# Redesigning a minibinder against an Echinicola SixA phosphatase

The target is a SixA phosphatase family protein from Echinicola, or possibly one domain of it. The binder is a helical miniprotein of 64 residues.

Target sequence: MAKYLTLLRHGEAEPAHGFKGDFSRNLSDNGKYRLNRLGAILKERAMFFDISYVSSAQRTQETADIIDNYLSITNKEIKKDLYLADVDIIFDTLRTVSDEINQVILIGHNPGISGALAMLTNDFQINMTPGMMAILELHADSWEVGINRGMGTLKEVIQ

Starting binder: MEKLIERLESMTPEQLYKMFLFYVQDRQLESGGDEKAFEESLELLEKNKNNKEKLIELFKEYFI

In silico complex, binder last:
């Protein structure tokens, strides 16, 4: 079965002031508005995911909650190690996915999520903005093989 | 969180400073915020750019 990876950067968040409160920053009103528009597009396309991997930050969980209003995700895993994860941690998480799973969404942060996109597509000009969704087809039958440099094709970007 | 802490501890002071500076700038660009607080953050990082233990302490405060 073809493996599809969807990368979603959390929506726009409230500004931070100084060094405190990054983990707990909420989505802004504009961030929520734009994510609801994204959700409506996903619903209209009848998109679904077998599993989601969500950073434990407030803004990434809120992003996931909004998307959940528009489609069904069979299983959700909230992971502290995805908070500000670099490419290596993102890849390690995805390489351990059961090969029975075919449709994965990961909701995370820059710069790691943009780096993962760039590495998988071998295109280092792409930068993910808040609320940006990138849909990749992986050229392998397993996550361990598919989650490697150049093994993905960017099929679509939804904003 | 444990993997992020391990990563920080494996970095040189220069690597840690550059990474931390990138996150502070990216956060300001993403959502804005108080320009004075942003400038104070940059000054604090510069002041401690060769002090790995202080940079790790600040990083934990910033993200935890």
């Amino acid at each position: 079965m073809a493996k599809y990876l969807t990368l979603l950067r959390h929506g726009e968040a409230e500004p931070a002031h100084g060094f405190k409160g990054d983990f707990s920053r909420n989505l802004s009103d504009n961030g929520k508005y734009r994510l609801n528009r994204l959700g409506a597009i996903l619903k209209e396309r009848a998109m679904f995911f077998d599993i989601s991997y969500v950073s434990s930050a407030q803004r990434t969980q809120e992003t996931a909650d909004i998307i959940d209003n528009y489609l069904s995700i069979t299983n959700k895993e909230i992971k502290k190690d995805l908070y500000l994860a670099d490419v290596d941690i993102i890849f390690d998480t995805l390489r351990t996915v059961s090969d029975e799973i075919n449709q994965v969404i990961l909701i995370g942060h820059n710069p790691g999520i943009s780096g993962a996109l760039a590495m998988l597509t071998n295109d280092f000009q792409i930068n993910m903005t808040p609320g940006m969704m990138a849909i990749l087809e992986l050229h392998a039958d397993s996550w361990e093989v598919g989650i490697n440099r150049g093994m993905g094709t960017l099929k679509e970007v939804i904003q | 969180m444990e993997k992020l802490i391990e990563r920080l501890e494996s970095m040189t002071p220069e690597q840690l400073y550059k990474m931390f500076l990138f996150y502070v700038q990216d956060r300001q660009l993403e959502s804005g915020g108080d320009e004075k607080a942003f400038e104070e953050s940059l000054e604090l990082l510069e002041k401690n750019k060769n002090n790995k233990e202080k940079l790790i302490e600040l990083f934990k405060e910033y993200f935890i």

The target's site is made mostly of loops. It offers hydrophobic side chains, including F19, Y83, L84 and P111, among charged ones such as R9, D22, R25, D81 and D86.

All structures here, and all gains, losses and ties in binding, are computed rather than measured. Every change is to the binder, and each variant is built from and compared with the current lead, initially the starting binder.

## 1. F22Y and I64N

F22, in helix 2, rests against target P111, while the terminal I64 has no stable contact. When both changes are introduced, predicted binding improves, and this variant becomes the current lead. Y22 touches target N110 as well as P111, and N64 grazes target G21. The hydroxyl may suit the polar asparagine, but the credit cannot be divided between the changes.

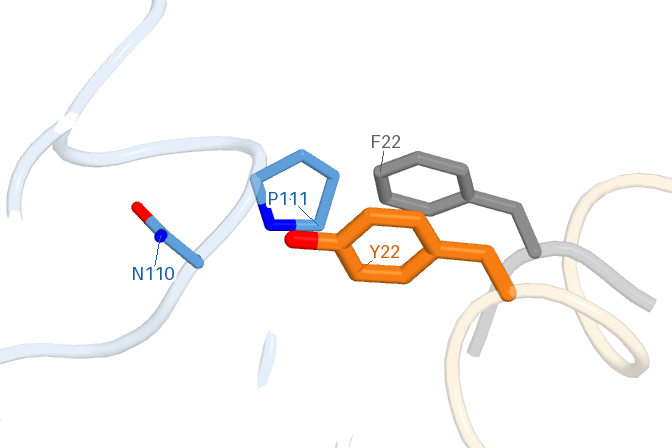
F22Y beside target N110 and P111, with the old side chain gray, the new one orange and target residues blue. Throughout, dashed lines are the polar contacts of just the one model drawn; the text goes by what most predictions agree on, which may be fewer bonds.

## 2. E30A

E30, in helix 2, forms a salt bridge with target R25, hydrogen bonds to the target's A13 backbone and touches its E12 and P130. Taken alone, E30A is predicted to bind less tightly and is not kept. Alanine retains only the P130 contact, suggesting that the carboxylate's polar bonds matter.

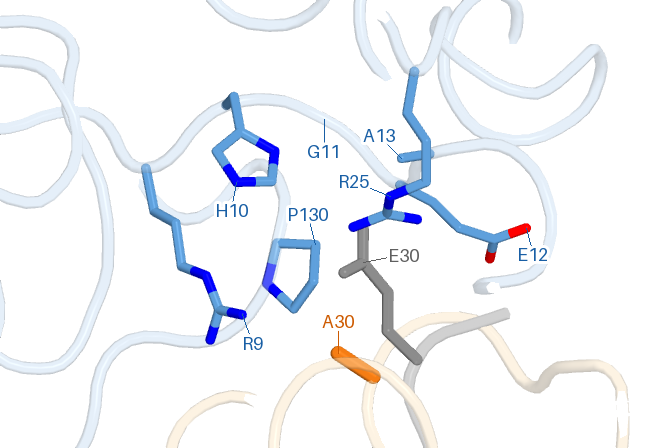
E30A among target residues including E12, A13, R25 and P130.

## 3. L21K and Y22F

In helix 2, L21 makes no lasting contact, and Y22 meets target N110 and P111. With both changes made, the binder is expected to bind worse, so the current lead stays. K21 finds no partner, and F22 loses N110. This fits a useful hydroxyl, though the lysine could also be responsible.

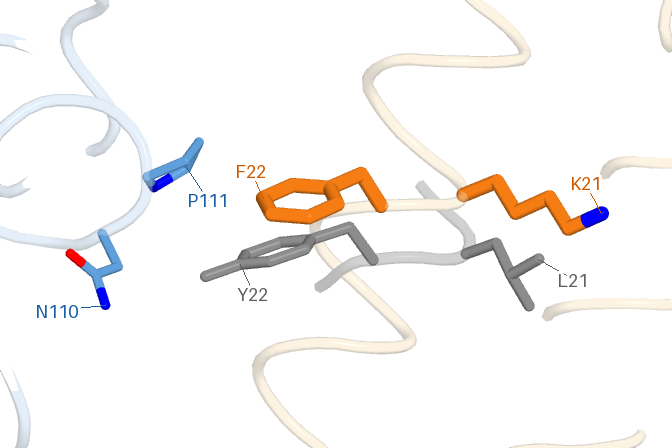
Y22F and L21K, with target N110 and P111.

## 4. Y23L

Y23, in helix 2, lies against target L84 and P111. The prediction is that Y23L greatly strengthens binding, and it joins the current lead. Leucine keeps L84 and gives up P111, while binder L4 gains contact with target Y83. A smaller, nonpolar side chain probably lets the binder settle better against this hydrophobic patch.

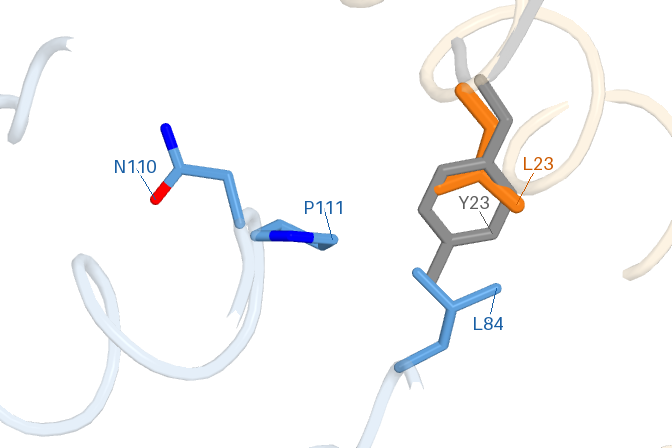
Y23L near target L84, N110 and P111.

## 5. R27H and A37D

R27, in helix 2, forms a salt bridge with target D22, hydrogen bonds to the target's G18 and F19 backbone, and touches its A16 and R25 despite the latter's like charge. A37, in helix 3, has no steady partner. This pair ends up binding far worse in the model and is dropped. H27 keeps just a hydrogen bond to D22, a loss that D37's new bond to target H17 apparently cannot offset.

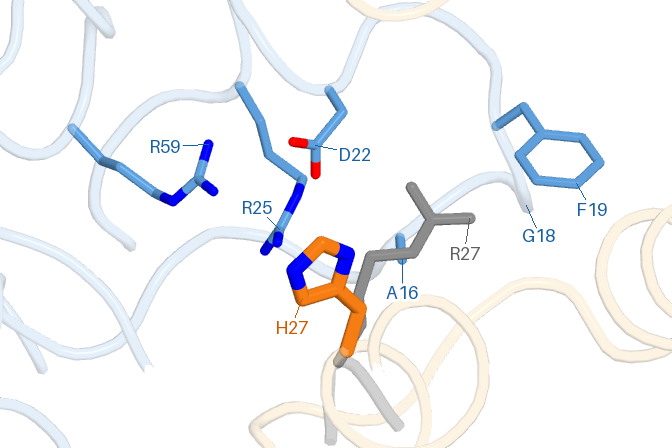
R27H with target residues including G18, F19, D22 and R25.

## 6. R27H

Here only R27 changes, the residue linking target D22 to the neighboring loop backbone. When histidine is introduced, predicted binding weakens sharply, and the current lead stands. Again only a hydrogen bond to D22 remains. Histidine is shorter and mostly uncharged, so it probably cannot serve both acid and backbone.

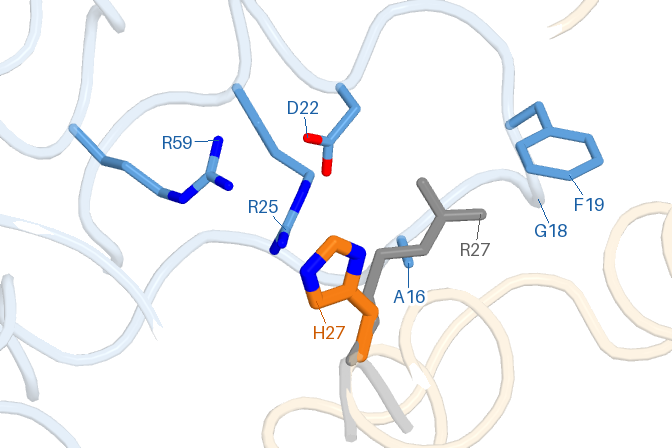
R27H alone, near target A16, G18, F19 and D22.

## 7. M1S and L4V

M1 touches target K80 and Y83 and hydrogen bonds through its backbone to target D81. L4, in helix 1, also meets Y83. Together, the changes give much weaker predicted binding and are discarded. S1 touches K80 and D81 but loses Y83 and the hydrogen bond, while V4 only brushes Y83 and nearby residues. Covering that ring seems to take longer hydrophobic side chains.

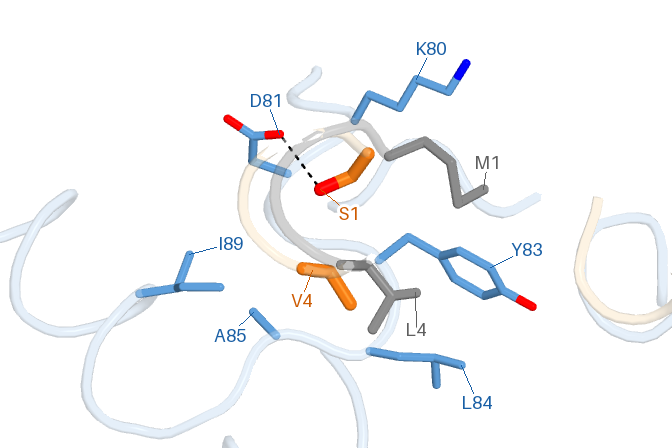
M1S and L4V beside target K80, D81, Y83 and I89.

## 8. Y22I and N64T

Y22 sits against target N110 and P111, and N64 skims target K20 and G21. If both are changed, the binder is expected to bind far worse, so neither change is kept. T64 gains hydrogen bonds to the backbone of target G21, F23 and S24, but I22 loses N110. Losing the tyrosine may outweigh the new bonds.

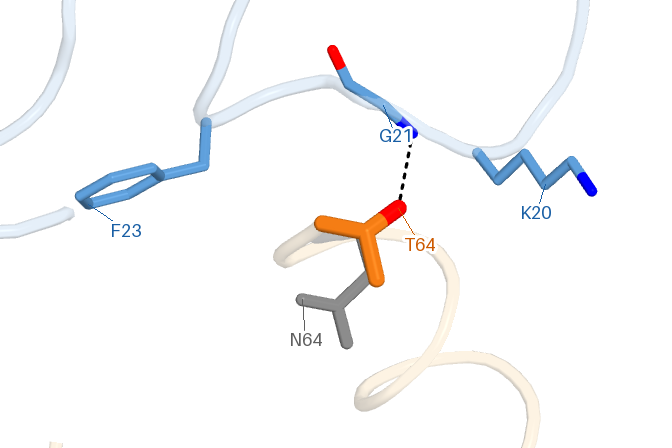
N64T near target K20, G21 and F23.

## 9. Y22F and S31A

Y22 contacts target N110 and P111. S31, in helix 2, touches target P15 and hydrogen bonds to target R25 and the A13 and E14 backbone. The model suggests that these changes greatly weaken binding, and they are set aside. Each removes a hydroxyl, leaving F22 with only P111 and A31 with only P15. The drop exceeds that of variant 3, hinting that serine's bonds matter.

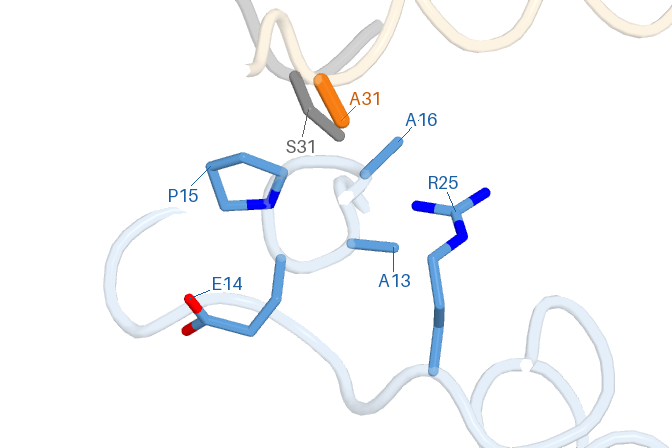
S31A with target A13, E14, P15, A16 and R25.

## 10. F20H and Y22H

F20, in helix 2, leans on target F19, and Y22 on target N110 and P111. As for two histidines here, the binder ends up with far poorer predicted binding, and the current lead holds. H20 has no stable contact, and H22 keeps only P111. The smaller, more polar rings probably cover these surfaces poorly.

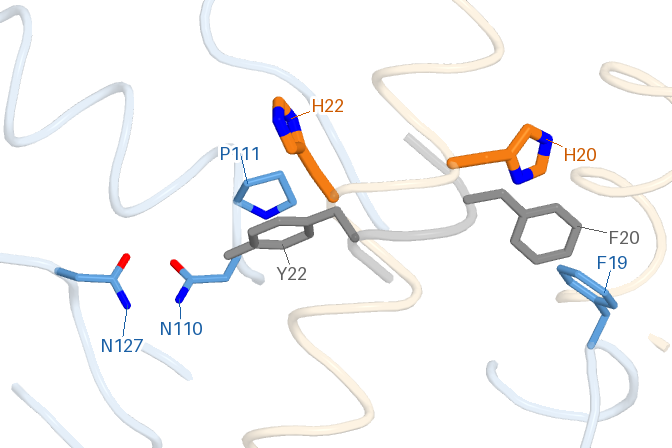
F20H and Y22H near target F19, N110 and P111.

## 11. R27Q and F63L

R27 bonds to target D22 and the loop backbone. F63, in helix 4, touches target Y83 and pairs its backbone with that of target F23. When both changes are introduced, computed binding falls steeply, and the variant is dropped. Q27 still hydrogen bonds to D22 but loses the salt bridge and backbone bonds, while L63 keeps only Y83. Given variant 6, losing arginine is the likelier cause.

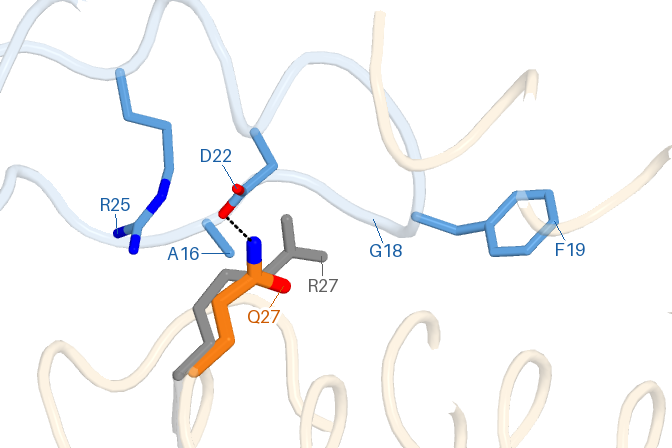
R27Q with target A16, G18, F19, D22 and R25.

## 12. E35I and F63L

E35, in helix 3, has no consistent contact, while F63 meets target Y83 and the F23 backbone. Together, these changes are predicted to tighten binding, and both enter the current lead. L63 keeps those contacts and adds a backbone bond to target D22, and binder L4 gains target L84. Leucine may fit more snugly, although it made neither backbone bond in variant 11, and I35 could act indirectly without engaging the target.

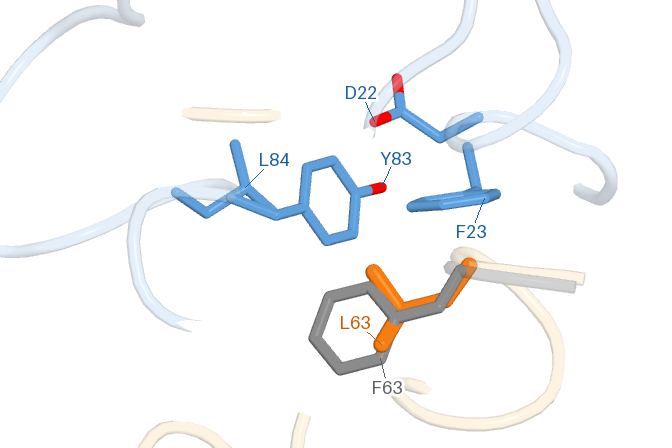
F63L beside target D22, F23, Y83 and L84.

## 13. R27H and A37D

In the updated current lead, R27 still holds target D22 and the loop backbone, and A37 remains unpartnered. If this pair of changes is made, the binder is expected to bind worse, so it is not adopted. H27 nestles against the loop and bonds to the backbone of target A16, as D37 does to that of target G18. These contacts apparently cannot replace arginine's network.

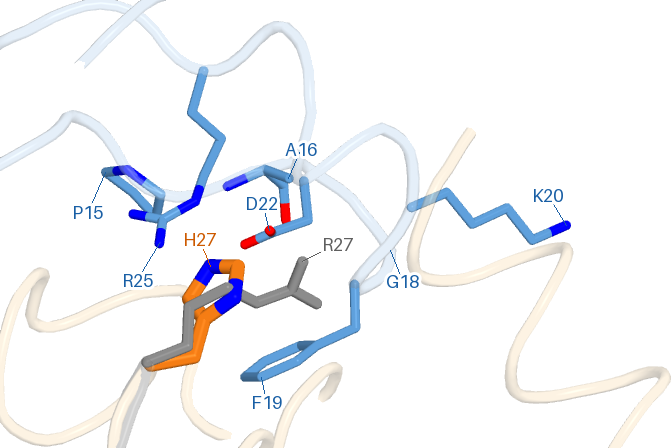
R27H near target P15, A16, F19, D22 and R25.

## 14. G32W

G32, in the loop after helix 2, lightly touches target P15. The prediction is that G32W weakens binding greatly, and glycine stays. No reliable pose emerges, so contacts cannot explain the result. The turn may need glycine's backbone flexibility.

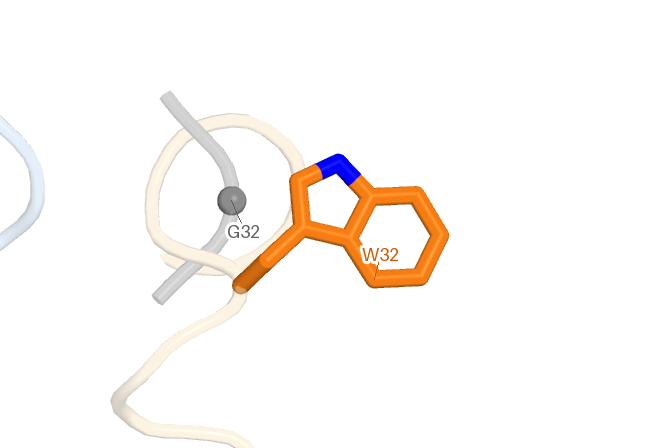
G32W laid onto the earlier design's pose, with no target residue close enough to draw.

## 15. K3P and A37D

K3, in helix 1, forms a salt bridge with target D81, and A37 has no lasting contact. With these changes the binder ends up with about the same predicted binding, and the current lead remains. P3 still touches D81 without the charge pair, and D37 just grazes target G18. Either both changes matter little or they cancel.

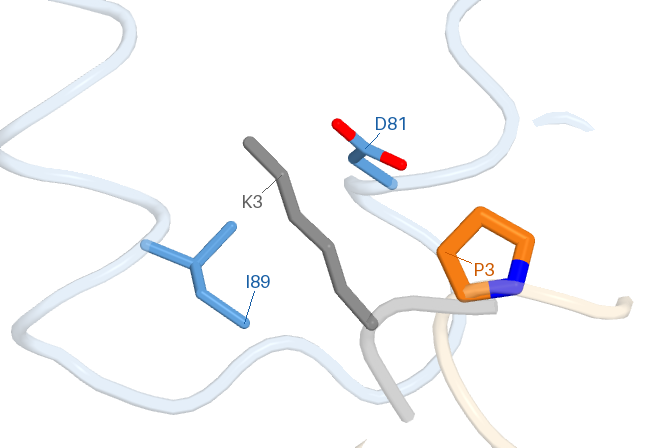
K3P near target D81 and I89.

## 16. K3P

This variant changes only K3, the partner of target D81. When proline is introduced, predicted binding is essentially unchanged, and it is not kept. P3 touches target K80 and D81, while binder R7 trades its salt bridge with target D86 for contact with target I89. Both salt bridges seem dispensable, and proline is often tolerated at the start of a helix.

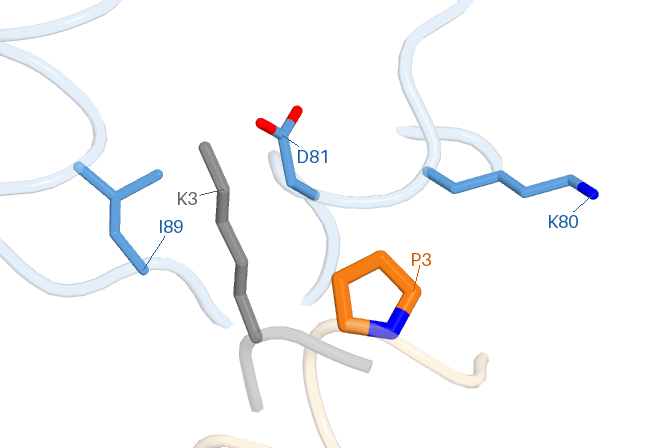
K3P alone, with target K80, D81 and I89.

## 17. K3P and R27H

K3 and R27 form salt bridges with target D81 and D22, respectively. The double variant is predicted to bind far less tightly and is discarded. P3 still touches D81, while H27 bonds to the backbone of target A16 and loses D22. Since K3P alone is neutral, histidine probably accounts for the drop.

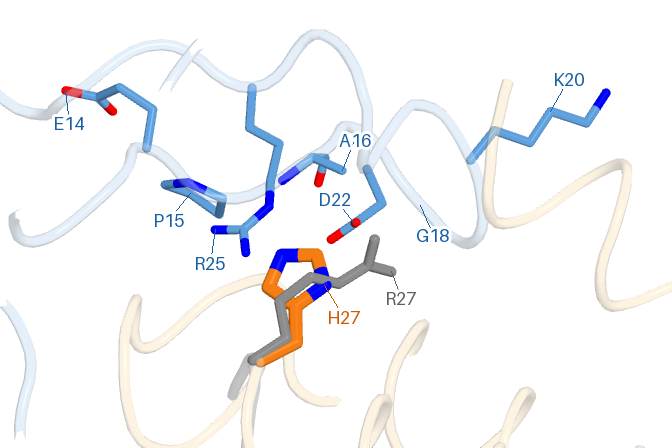
R27H with target residues including A16, D22 and R25.

## 18. R27H

R27, bonded to target D22 and the G18 and F19 backbone, is now changed alone in this current lead. If R27H is made, the binder is expected to bind far worse, so arginine stays. The pose is too uncertain to read contacts from, but the outcome agrees with variant 6.

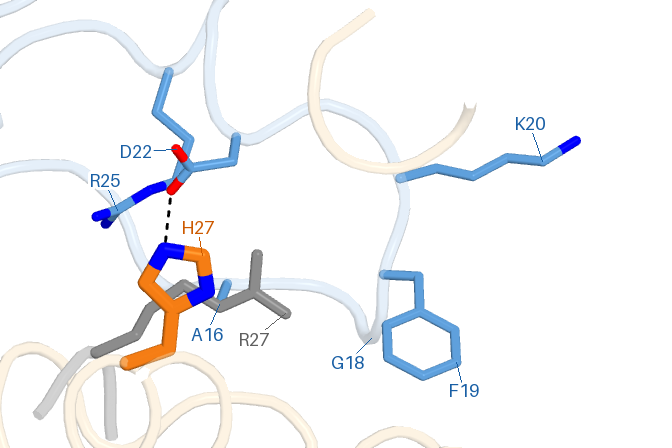
R27H near target A16, G18, F19, K20, D22 and R25.

## 19. A37D

A37 has no stable contact with the target. The model suggests that A37D leaves binding about the same, and it is not carried forward. D37 touches target G18 and hydrogen bonds to its backbone. An exposed bond like this may gain little over bonding to water.

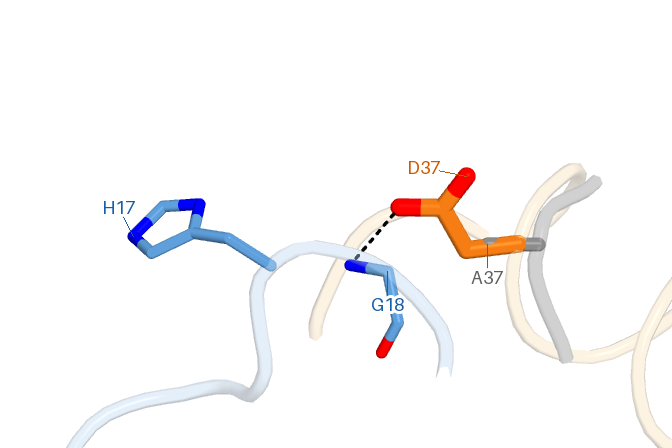
A37D beside target H17 and G18.

## What this target wants from a binder

The best design overall is variant 12, carrying F22Y, Y23L, E35I, F63L and I64N. Its interface is modelled with confidence, and it is predicted to bind far better than the starting binder.

Final binder: MEKLIERLESMTPEQLYKMFLYLVQDRQLESGGDIKAFEESLELLEKNKNNKEKLIELFKEYLN

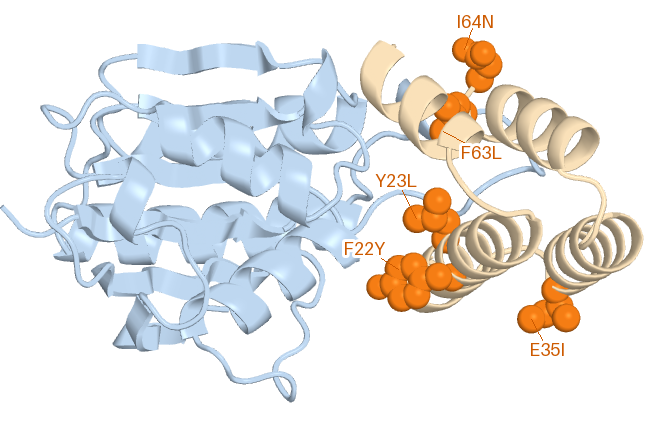
The final complex, with the target pale blue, the binder pale orange and side chains that differ from the start as orange spheres.

The predictions favor an interface centered on binder helix 2. Position 27 wants arginine, spanning target D22 and the G18 and F19 backbone. Glutamate at 30, and probably serine at 31, complete this polar network at target R25 and A13. Position 23 prefers leucine to tyrosine against target L84, the clearest gain from a single change.

Evidence from paired changes is less certain. It favors tyrosine at binder position 22 against target N110 and P111, phenylalanine at 20 against target F19, and hydrophobic residues at 1, 4 and 63 around target Y83.

The predictions argue against histidine or glutamine at 27, alanine at 30, tryptophan in place of G32, and shortening M1 and L4 together. Binder positions 3 and 37 tolerate the changes tried, a reminder that a bond gained or lost need not alter predicted binding.